# A minibinder against a Rhizobium DUF86 domain-containing protein

The surface that this binder covers on its target, a DUF86 domain-containing protein from Rhizobium, is built from helices and their connecting loops. Isoleucine and alanine side chains form a nonpolar patch, bordered by acidic, polar and aromatic residues. All structures and outcomes described here are computed, and none has been tested by experiment.

Target sequence: MARDIQLIFDDILGMIDFIEETVAGRSREKVMMDLLTELGLQRAIEIVSEASRHIPEDLKRLTPEIEWQAIRAIGNILRHEYHRIADEIIWDTIIGDVAGLRSAIHKMRAQTKAA

Starting binder, 94 residues: HPLSPEELKEVNPETLKEALEEAKRLAEEVKKATKPKEFDARALIFFGAVAEAMYIKERFGLDDPELDRLAEEIERILEEVEELVREEMRRRRQ

The binder lays its third helix across the target's Ala70, Ile74, Ile77 and Ile89, while its fourth covers the target's Ile85 and Glu88. Every mutation is in the binder, and each mutant is made from and compared with the incumbent, the best design so far.

## Ile45→Thr + Phe47→Arg + Gly48→Phe + Met54→Arg

According to the prediction, these mutations make the binder far worse at holding the target. No reliable pose emerges. In the incumbent's third helix, Ile45 rests on the target's Gln69 and Ala70, and Phe47 on its Ile77, Ile85 and Ala86, while Gly48 and Met54 only graze the surface. A charge against nonpolar groups and a ring in place of glycine are both plausible liabilities.

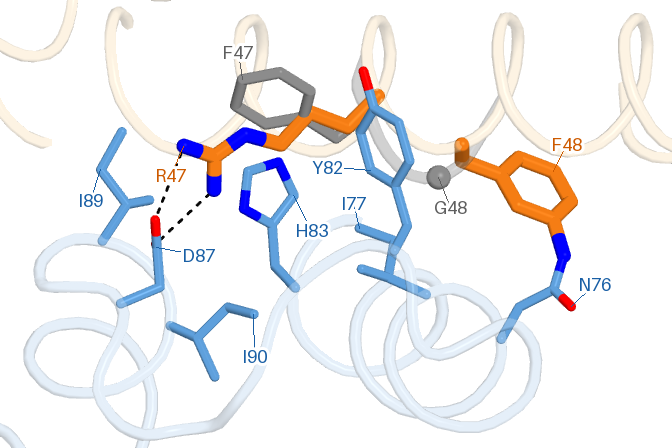
Phe47→Arg and Gly48→Phe near the target's Asn76, Ile77 and Tyr82, with old side chains gray, new ones orange and target residues blue. The close-ups each come from a single predicted structure, whose polar contacts are dashed; the text counts only contacts that most of the models share.

## His1→Met + Lys37→Ala + Ile45→Val + Tyr55→Glu

This combination weakens predicted binding. The binder's terminal His1 lies against the target's Arg79, and its Lys37 brushes the target's Asp97; neither replacement finds a steady partner. Binder Val45 and Glu55 keep their predecessors' partners, but valine offers less surface and glutamate has no ring to lay against the target's His80.

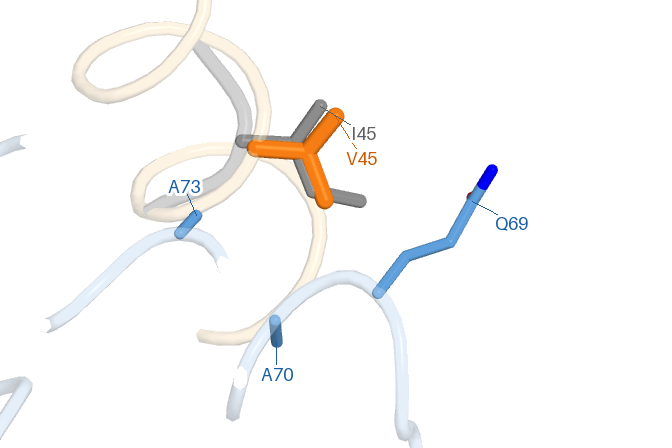
Ile45→Val beside the target's Gln69, Ala70 and Ala73.

## Ala43→Leu + Leu44→Ala

After Ala43→Leu + Leu44→Ala, the computed affinity is much lower. The binder's Leu44 reaches the target's Ala70, Ile74, Ile89 and Thr93, whereas alanine reaches only Ala70. Binder Leu43 now leans on the target's Ile89, but binder Val85 loses it. Moving the leucine one place along the helix points it in a different direction and probably leaves the nonpolar patch underfilled.

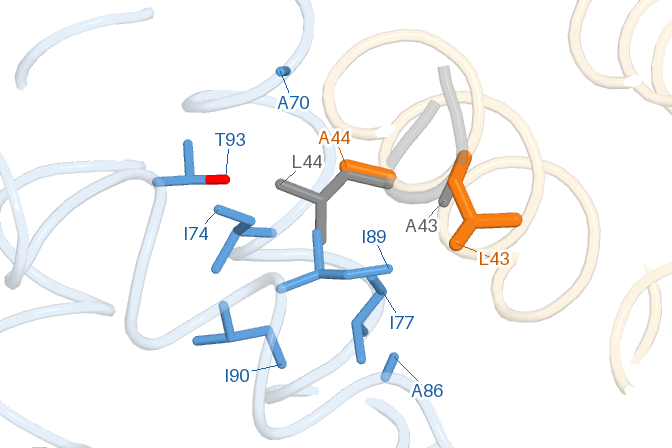
Leu44→Ala and Ala43→Leu with the target's Ala70, Ile74 and Ile89.

## Gly48→Gln + Leu78→Asn

Applied to the incumbent, this pair is predicted to be detrimental to binding. Binder Gln48 presses on the target's Ala73 and Asn76, which glycine hardly touches. In the fourth helix, Asn78 trades leucine's contact with the target's Tyr82 for a hydrogen bond to its His83. Further contacts appear elsewhere, so the gains do not explain the outcome; burying polar amides may cost more than it returns.

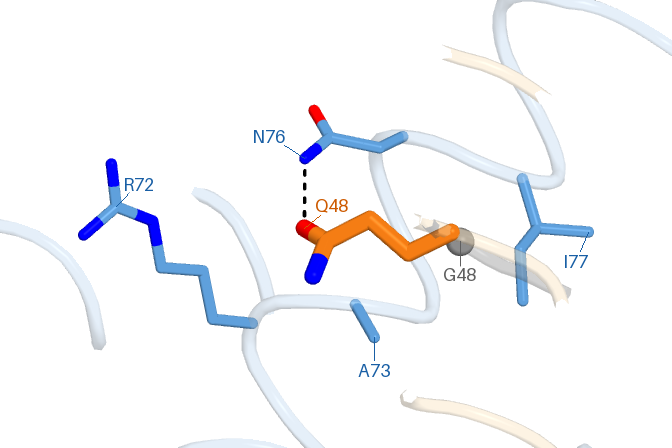
Gly48→Gln beside the target's Ala73, Asn76 and Ile77.

## Asp40→Met + Leu44→Tyr + Phe47→Thr + Arg86→Leu

Modelled in complex with the target, this mutant appears to be a much weaker binder. Of their former target partners, binder Tyr44 keeps only Ile89 and Thr47 only Ile77. Binder Met40 loses aspartate's contact with the target's Ile89, although Leu86 stays on its Ile85. The hydrogen bond from binder Glu52 to target Asn76 also disappears. Poorer coverage of the nonpolar patch is the likely cause.

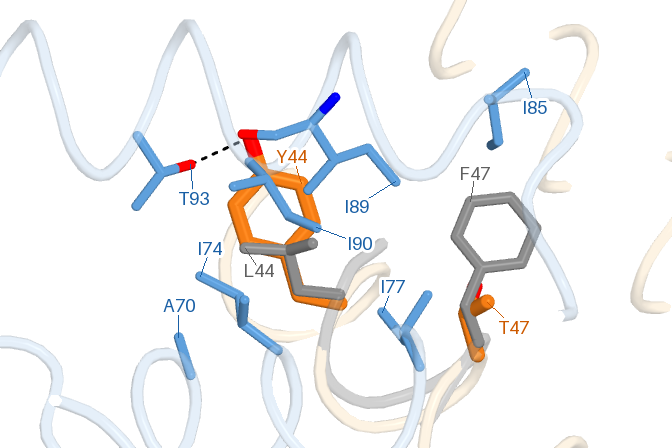
Leu44→Tyr and Phe47→Thr with the target's Ile74, Ile77, Ile85 and Ile89.

## Leu44→Met + Glu52→Leu + Leu78→Phe + Arg92→Lys

With these mutations, predicted binding gets much worse, and the binder cannot be placed with confidence. Besides altering the central leucine, they remove the binder side chains that hydrogen-bond to the target's Asn76, lie on its Tyr82 and form a salt bridge with its Asp92. Methionine is nonpolar but unbranched and may fit differently, though no single cause can be identified.

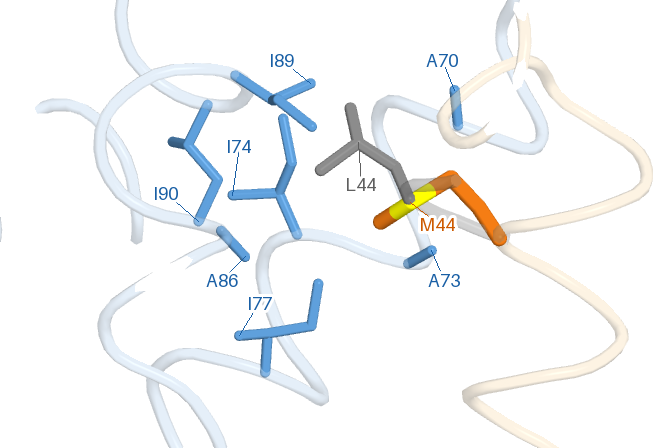
Leu44→Met, laid onto the earlier design's pose, near the target's Ala70, Ile74 and Ile89.

## Leu44→Lys + Ile45→Val + Gly48→Arg + Glu82→Lys

The prediction makes this mutant far worse at holding the target, with no dependable pose. Binder Lys44 and Arg48 would bring charges toward the target's Ile74 and Ile77, where shedding water is likely to be costly. The other mutations shorten the side chain over the target's Ala70 and reverse the charge beside its Ile85.

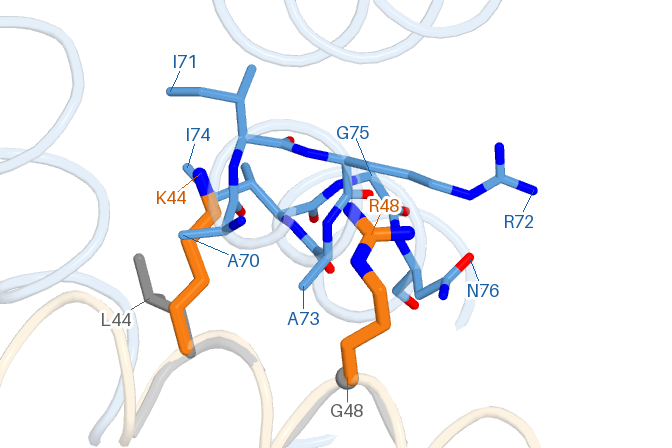
Leu44→Lys and Gly48→Arg, laid onto the earlier design's pose, near the target's Ala70, Ala73, Ile74 and Asn76.

## Phe47→Ile

Phe47→Ile improves predicted binding. The binder's phenylalanine touches the target's Ile77, Ile85 and Ala86; isoleucine keeps Ile77 and meets the target's Tyr82 instead. A compact, branched side chain may settle here more easily than a ring, while staying nonpolar as the earlier arginine and threonine do not. This mutant becomes the incumbent.

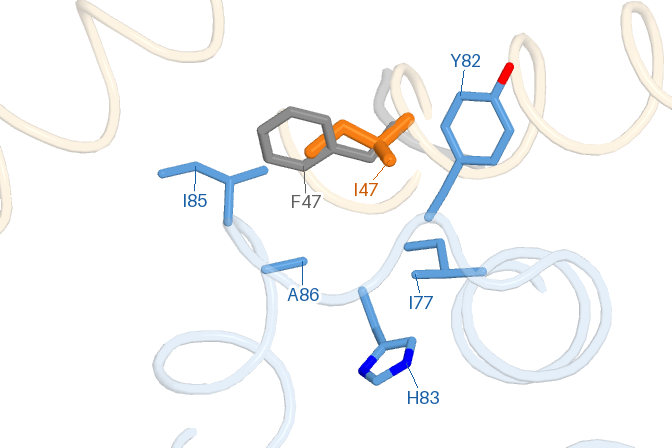
Phe47→Ile among the target's Ile77, Tyr82, Ile85 and Ala86.

## Tyr55→Lys

After Tyr55→Lys, the expected affinity is lower. Lysine still reaches the target's His80, but binder Val50 loses the target's Tyr82, and binder Glu52 loses its hydrogen bond to Asn76. A flexible charged chain may steady this end of the third helix less well than a ring, which also fits the glutamate tried earlier.

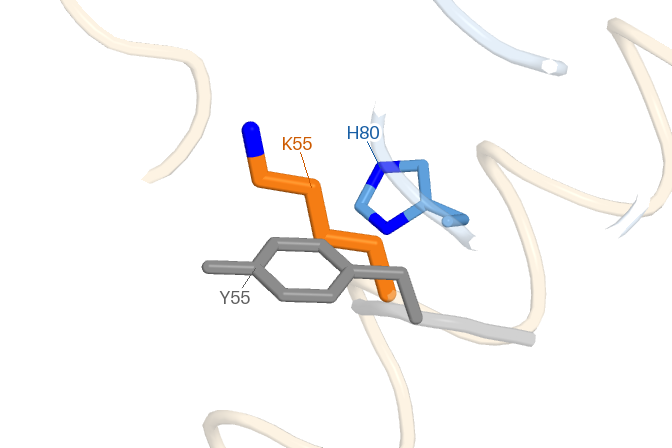
Tyr55→Lys beside the target's His80.

## Arg92→Ala

Arg92→Ala is predicted to be detrimental to binding. In this incumbent the arginine, on the fourth helix, only brushes the target's Asp92, and alanine has no steady contact. Binder Met89 also leaves the target's Ile89, and binder Arg93 loses a salt bridge to its Glu88. The positive charge may help hold the helix against this acidic edge.

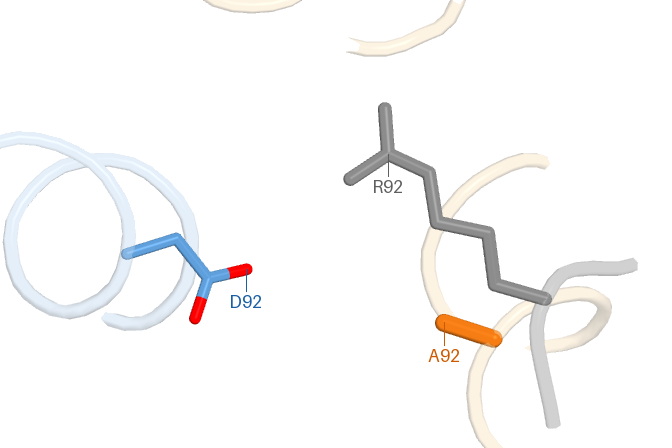
Arg92→Ala opposite the target's Asp92.

## His1→Gln + Asp40→Pro + Tyr55→Phe + Leu78→Ile

In the modelled complex, this mutant seems a far weaker binder. Binder Pro40 and Ile78 loosen contacts with the target's Ile89 and Tyr82 respectively, while Phe55 stays on its His80. Binder Gln1, like histidine, only skims the region around the target's Glu50. A new salt bridge from binder Glu82 to target Arg84 does not compensate. Proline, lacking a backbone amide hydrogen, may disturb the third helix.

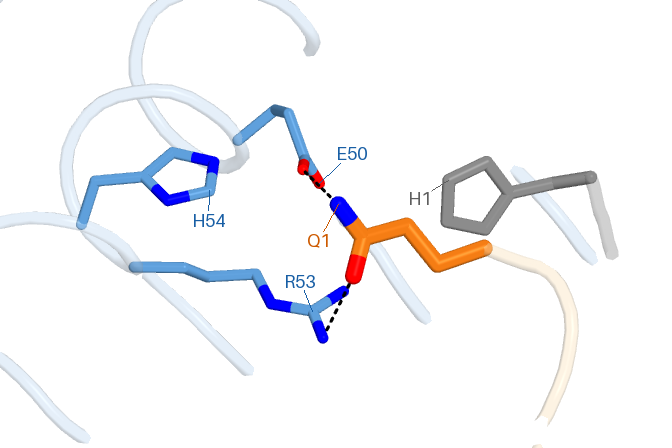
His1→Gln near the target's Glu50, Arg53 and His54, with the old binder laid onto the new pose.

## Glu52→Tyr + Glu82→Tyr

With Glu52→Tyr + Glu82→Tyr, computed binding gets better. Binder Tyr52 lies against the target's Asn76 in place of a hydrogen bond. Binder Tyr82 keeps glutamate's contact with the target's Ile85, adds its His83 and hydrogen-bonds to its Glu81. The target's own Tyr82 loses contact with binder Val50, Ala51 and Leu78. Tyrosine's broad ring and hydroxyl plausibly suit this mixed surface, though neither mutation is isolated. Both are carried forward.

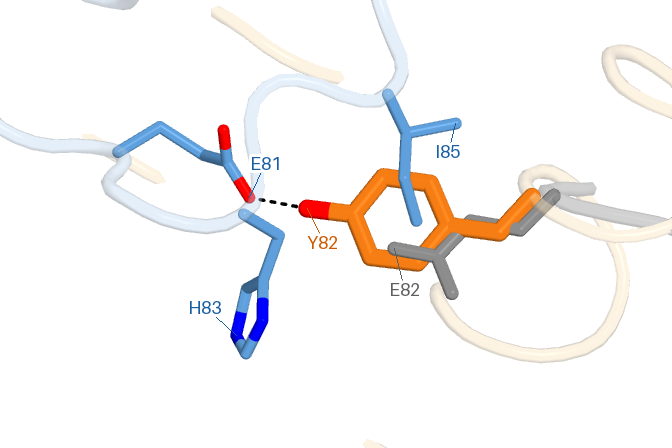
Glu82→Tyr with the target's Glu81, His83 and Ile85.

## Asp40→Gln + Tyr52→Arg + Val85→Thr + Arg86→His

According to the prediction, these mutations leave the binder much less able to hold the target. Binder Gln40 stays on the target's Ile89 and removes a like charge near its Asp92. However, binder Arg52 hardly reaches the target's Asn76, Thr85 loses its Ile85, and His86 has no steady partner. Contacts with the target's Tyr82 return, but the hydrogen bond to its Glu81 and a salt bridge to its Arg53 go. These losses apparently outweigh any electrostatic relief.

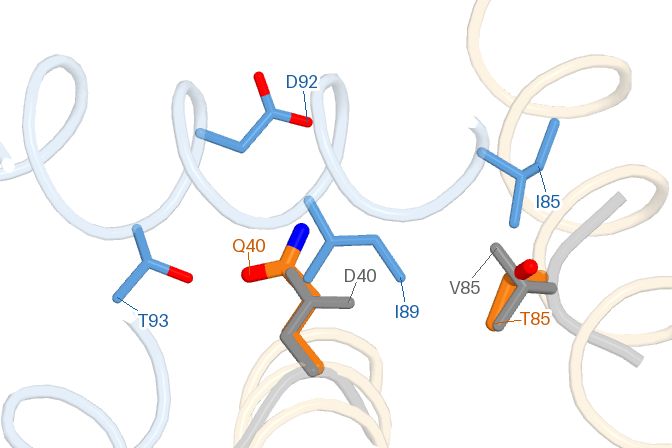
Asp40→Gln and Val85→Thr near the target's Ile85, Ile89 and Asp92.

## Ala41→Thr + Asp63→Ser + Leu78→Arg + Glu79→Lys

This set strengthens predicted binding. Binder Thr41 touches the target's Glu67 as alanine does, Arg78 newly grazes its His83, and the unchanged Arg86 settles on its Ile85. Binder positions 63, in a loop, and 79 have no steady partner before or after. These small shifts explain little, although a more positive binder may suit the site's acidic border. All four mutations enter the incumbent.

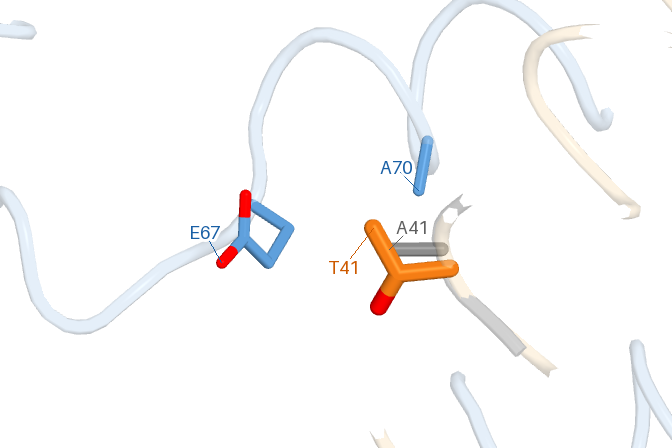
Ala41→Thr beside the target's Glu67 and Ala70.

## Lys37→Leu + Tyr82→Leu + Val85→Lys + Arg93→Lys

After these mutations, the predicted affinity is far lower and the pose is uncertain. Binder Leu82 cannot supply tyrosine's hydrogen bond to the target's Glu81, and Lys85 puts a charge where valine meets the target's Ile85 and Ile89. Either could be damaging. The arginine paired with the target's Glu88 and the lysine near its Glu65 are also replaced.

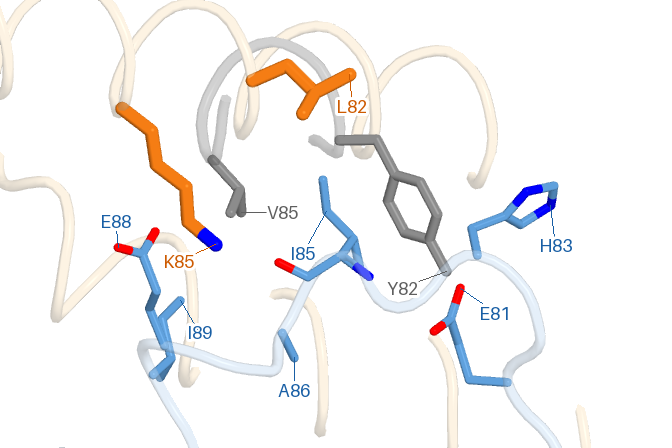
Tyr82→Leu and Val85→Lys, laid onto the earlier design's pose, near the target's Glu81, Ile85 and Ile89.

## Thr41→Ala + Tyr52→Glu + Ser63→Asp + Tyr82→Glu

Restoring these starting residues is predicted to be detrimental to binding. Binder Glu52 regains its hydrogen bond to the target's Asn76, Ala41 stays on its Glu67, and Asp63 remains without a partner. Binder Glu82 keeps the target's Ile85 but loses its Glu81 and His83. This is consistent with a benefit from the tyrosines, though the added negative charge could also matter.

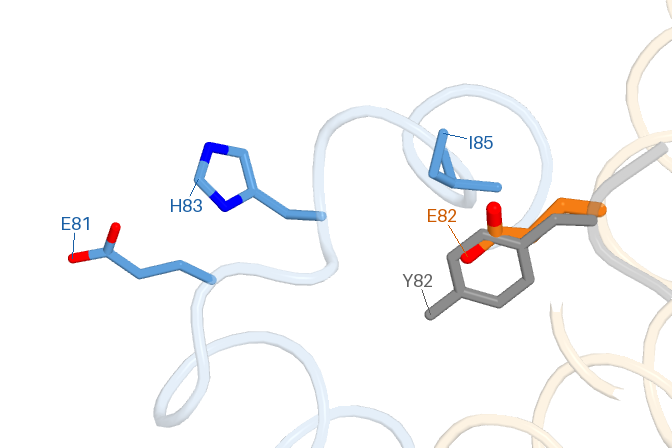
Tyr82→Glu with the target's Glu81, His83 and Ile85.

## Ile45→Leu

The Ile45→Leu mutant, modelled with the target, seems about the same as a binder. Leucine retains the target's Gln69 and lets go of its Ala70, suggesting that this position tolerates a change in branching at constant size. The incumbent keeps isoleucine.

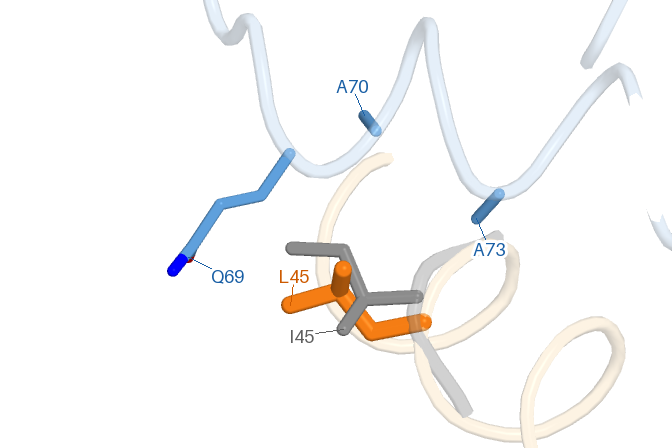
Ile45→Leu beside the target's Gln69 and Ala70.

## Lys37→Arg + Ala43→Phe

With Lys37→Arg + Ala43→Phe, predicted binding gets far worse, and no convincing pose is found. The original binder residues only graze the target's Glu65 and Ile89 respectively. Since arginine preserves the charge, crowding by phenylalanine is the likelier cause, but it is not tested alone.

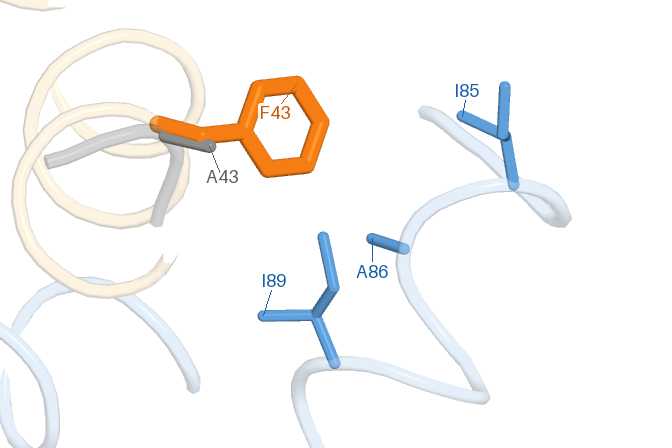
Ala43→Phe near the target's Ile85, Ala86 and Ile89.

## Leu44→Ile

By the prediction, Leu44→Ile makes the binder much worse at holding the target. Isoleucine keeps the target's Ala70, Ile74 and Ile89, loses its Thr93 and adds its Ile77 and Ile90, so the contacts alone do not explain the drop. Branching next to the backbone may strain the helix or the fit. Together with the other replacements here, this suggests a need for leucine's particular shape.

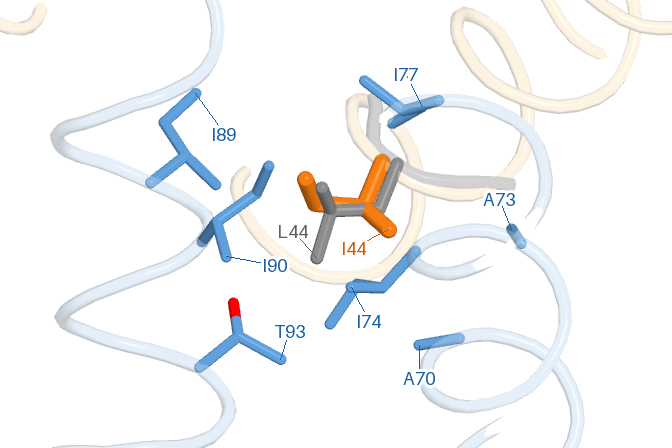
Leu44→Ile among the target's Ala70, Ile74, Ile77, Ile89 and Ile90.

## The resulting design

The best design carries Ala41→Thr + Phe47→Ile + Glu52→Tyr + Asp63→Ser + Leu78→Arg + Glu79→Lys + Glu82→Tyr. It is predicted to bind far better than the starting binder, with a confidently modelled interface.

Final sequence: HPLSPEELKEVNPETLKEALEEAKRLAEEVKKATKPKEFDTRALIFIGAVAYAMYIKERFGLSDPELDRLAEEIERIRKEVYELVREEMRRRRQ

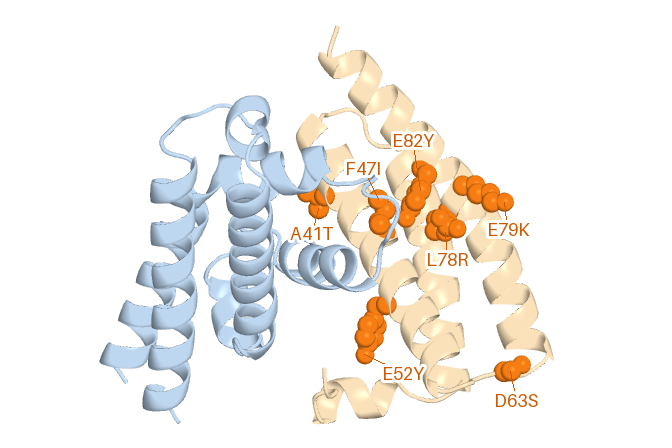
The whole final complex, with the target pale blue, the binder pale orange and side chains that differ from the start as orange spheres.

## What the target wants from a binder

The predictions favor a closely fitted nonpolar center: leucine at binder position 44 over the target's Ala70, Ile74 and Ile89, and isoleucine at 47 against its Ile77. Binder position 45 accepts isoleucine or leucine, while Val85 and Met89 cover the target's Ile85 and Ile89.

Around this center, they favor tyrosines at binder positions 52, 55 and 82, facing the target's Asn76, His80 and the Glu81–Ile85 loop respectively. Binder Arg92 and Arg93 complement the target's Asp92 and Glu88, and binder Ser4 and Glu7 anchor its Arg53.

The predictions argue against replacing the binder's Leu44, even with its isomer, or exchanging its Tyr55 for lysine or its Arg92 for alanine. Less certainly, since the evidence comes from combined mutations, they disfavor enlarging binder Ala43 or Gly48, placing proline at 40, and putting polar or charged side chains at 47 or 85.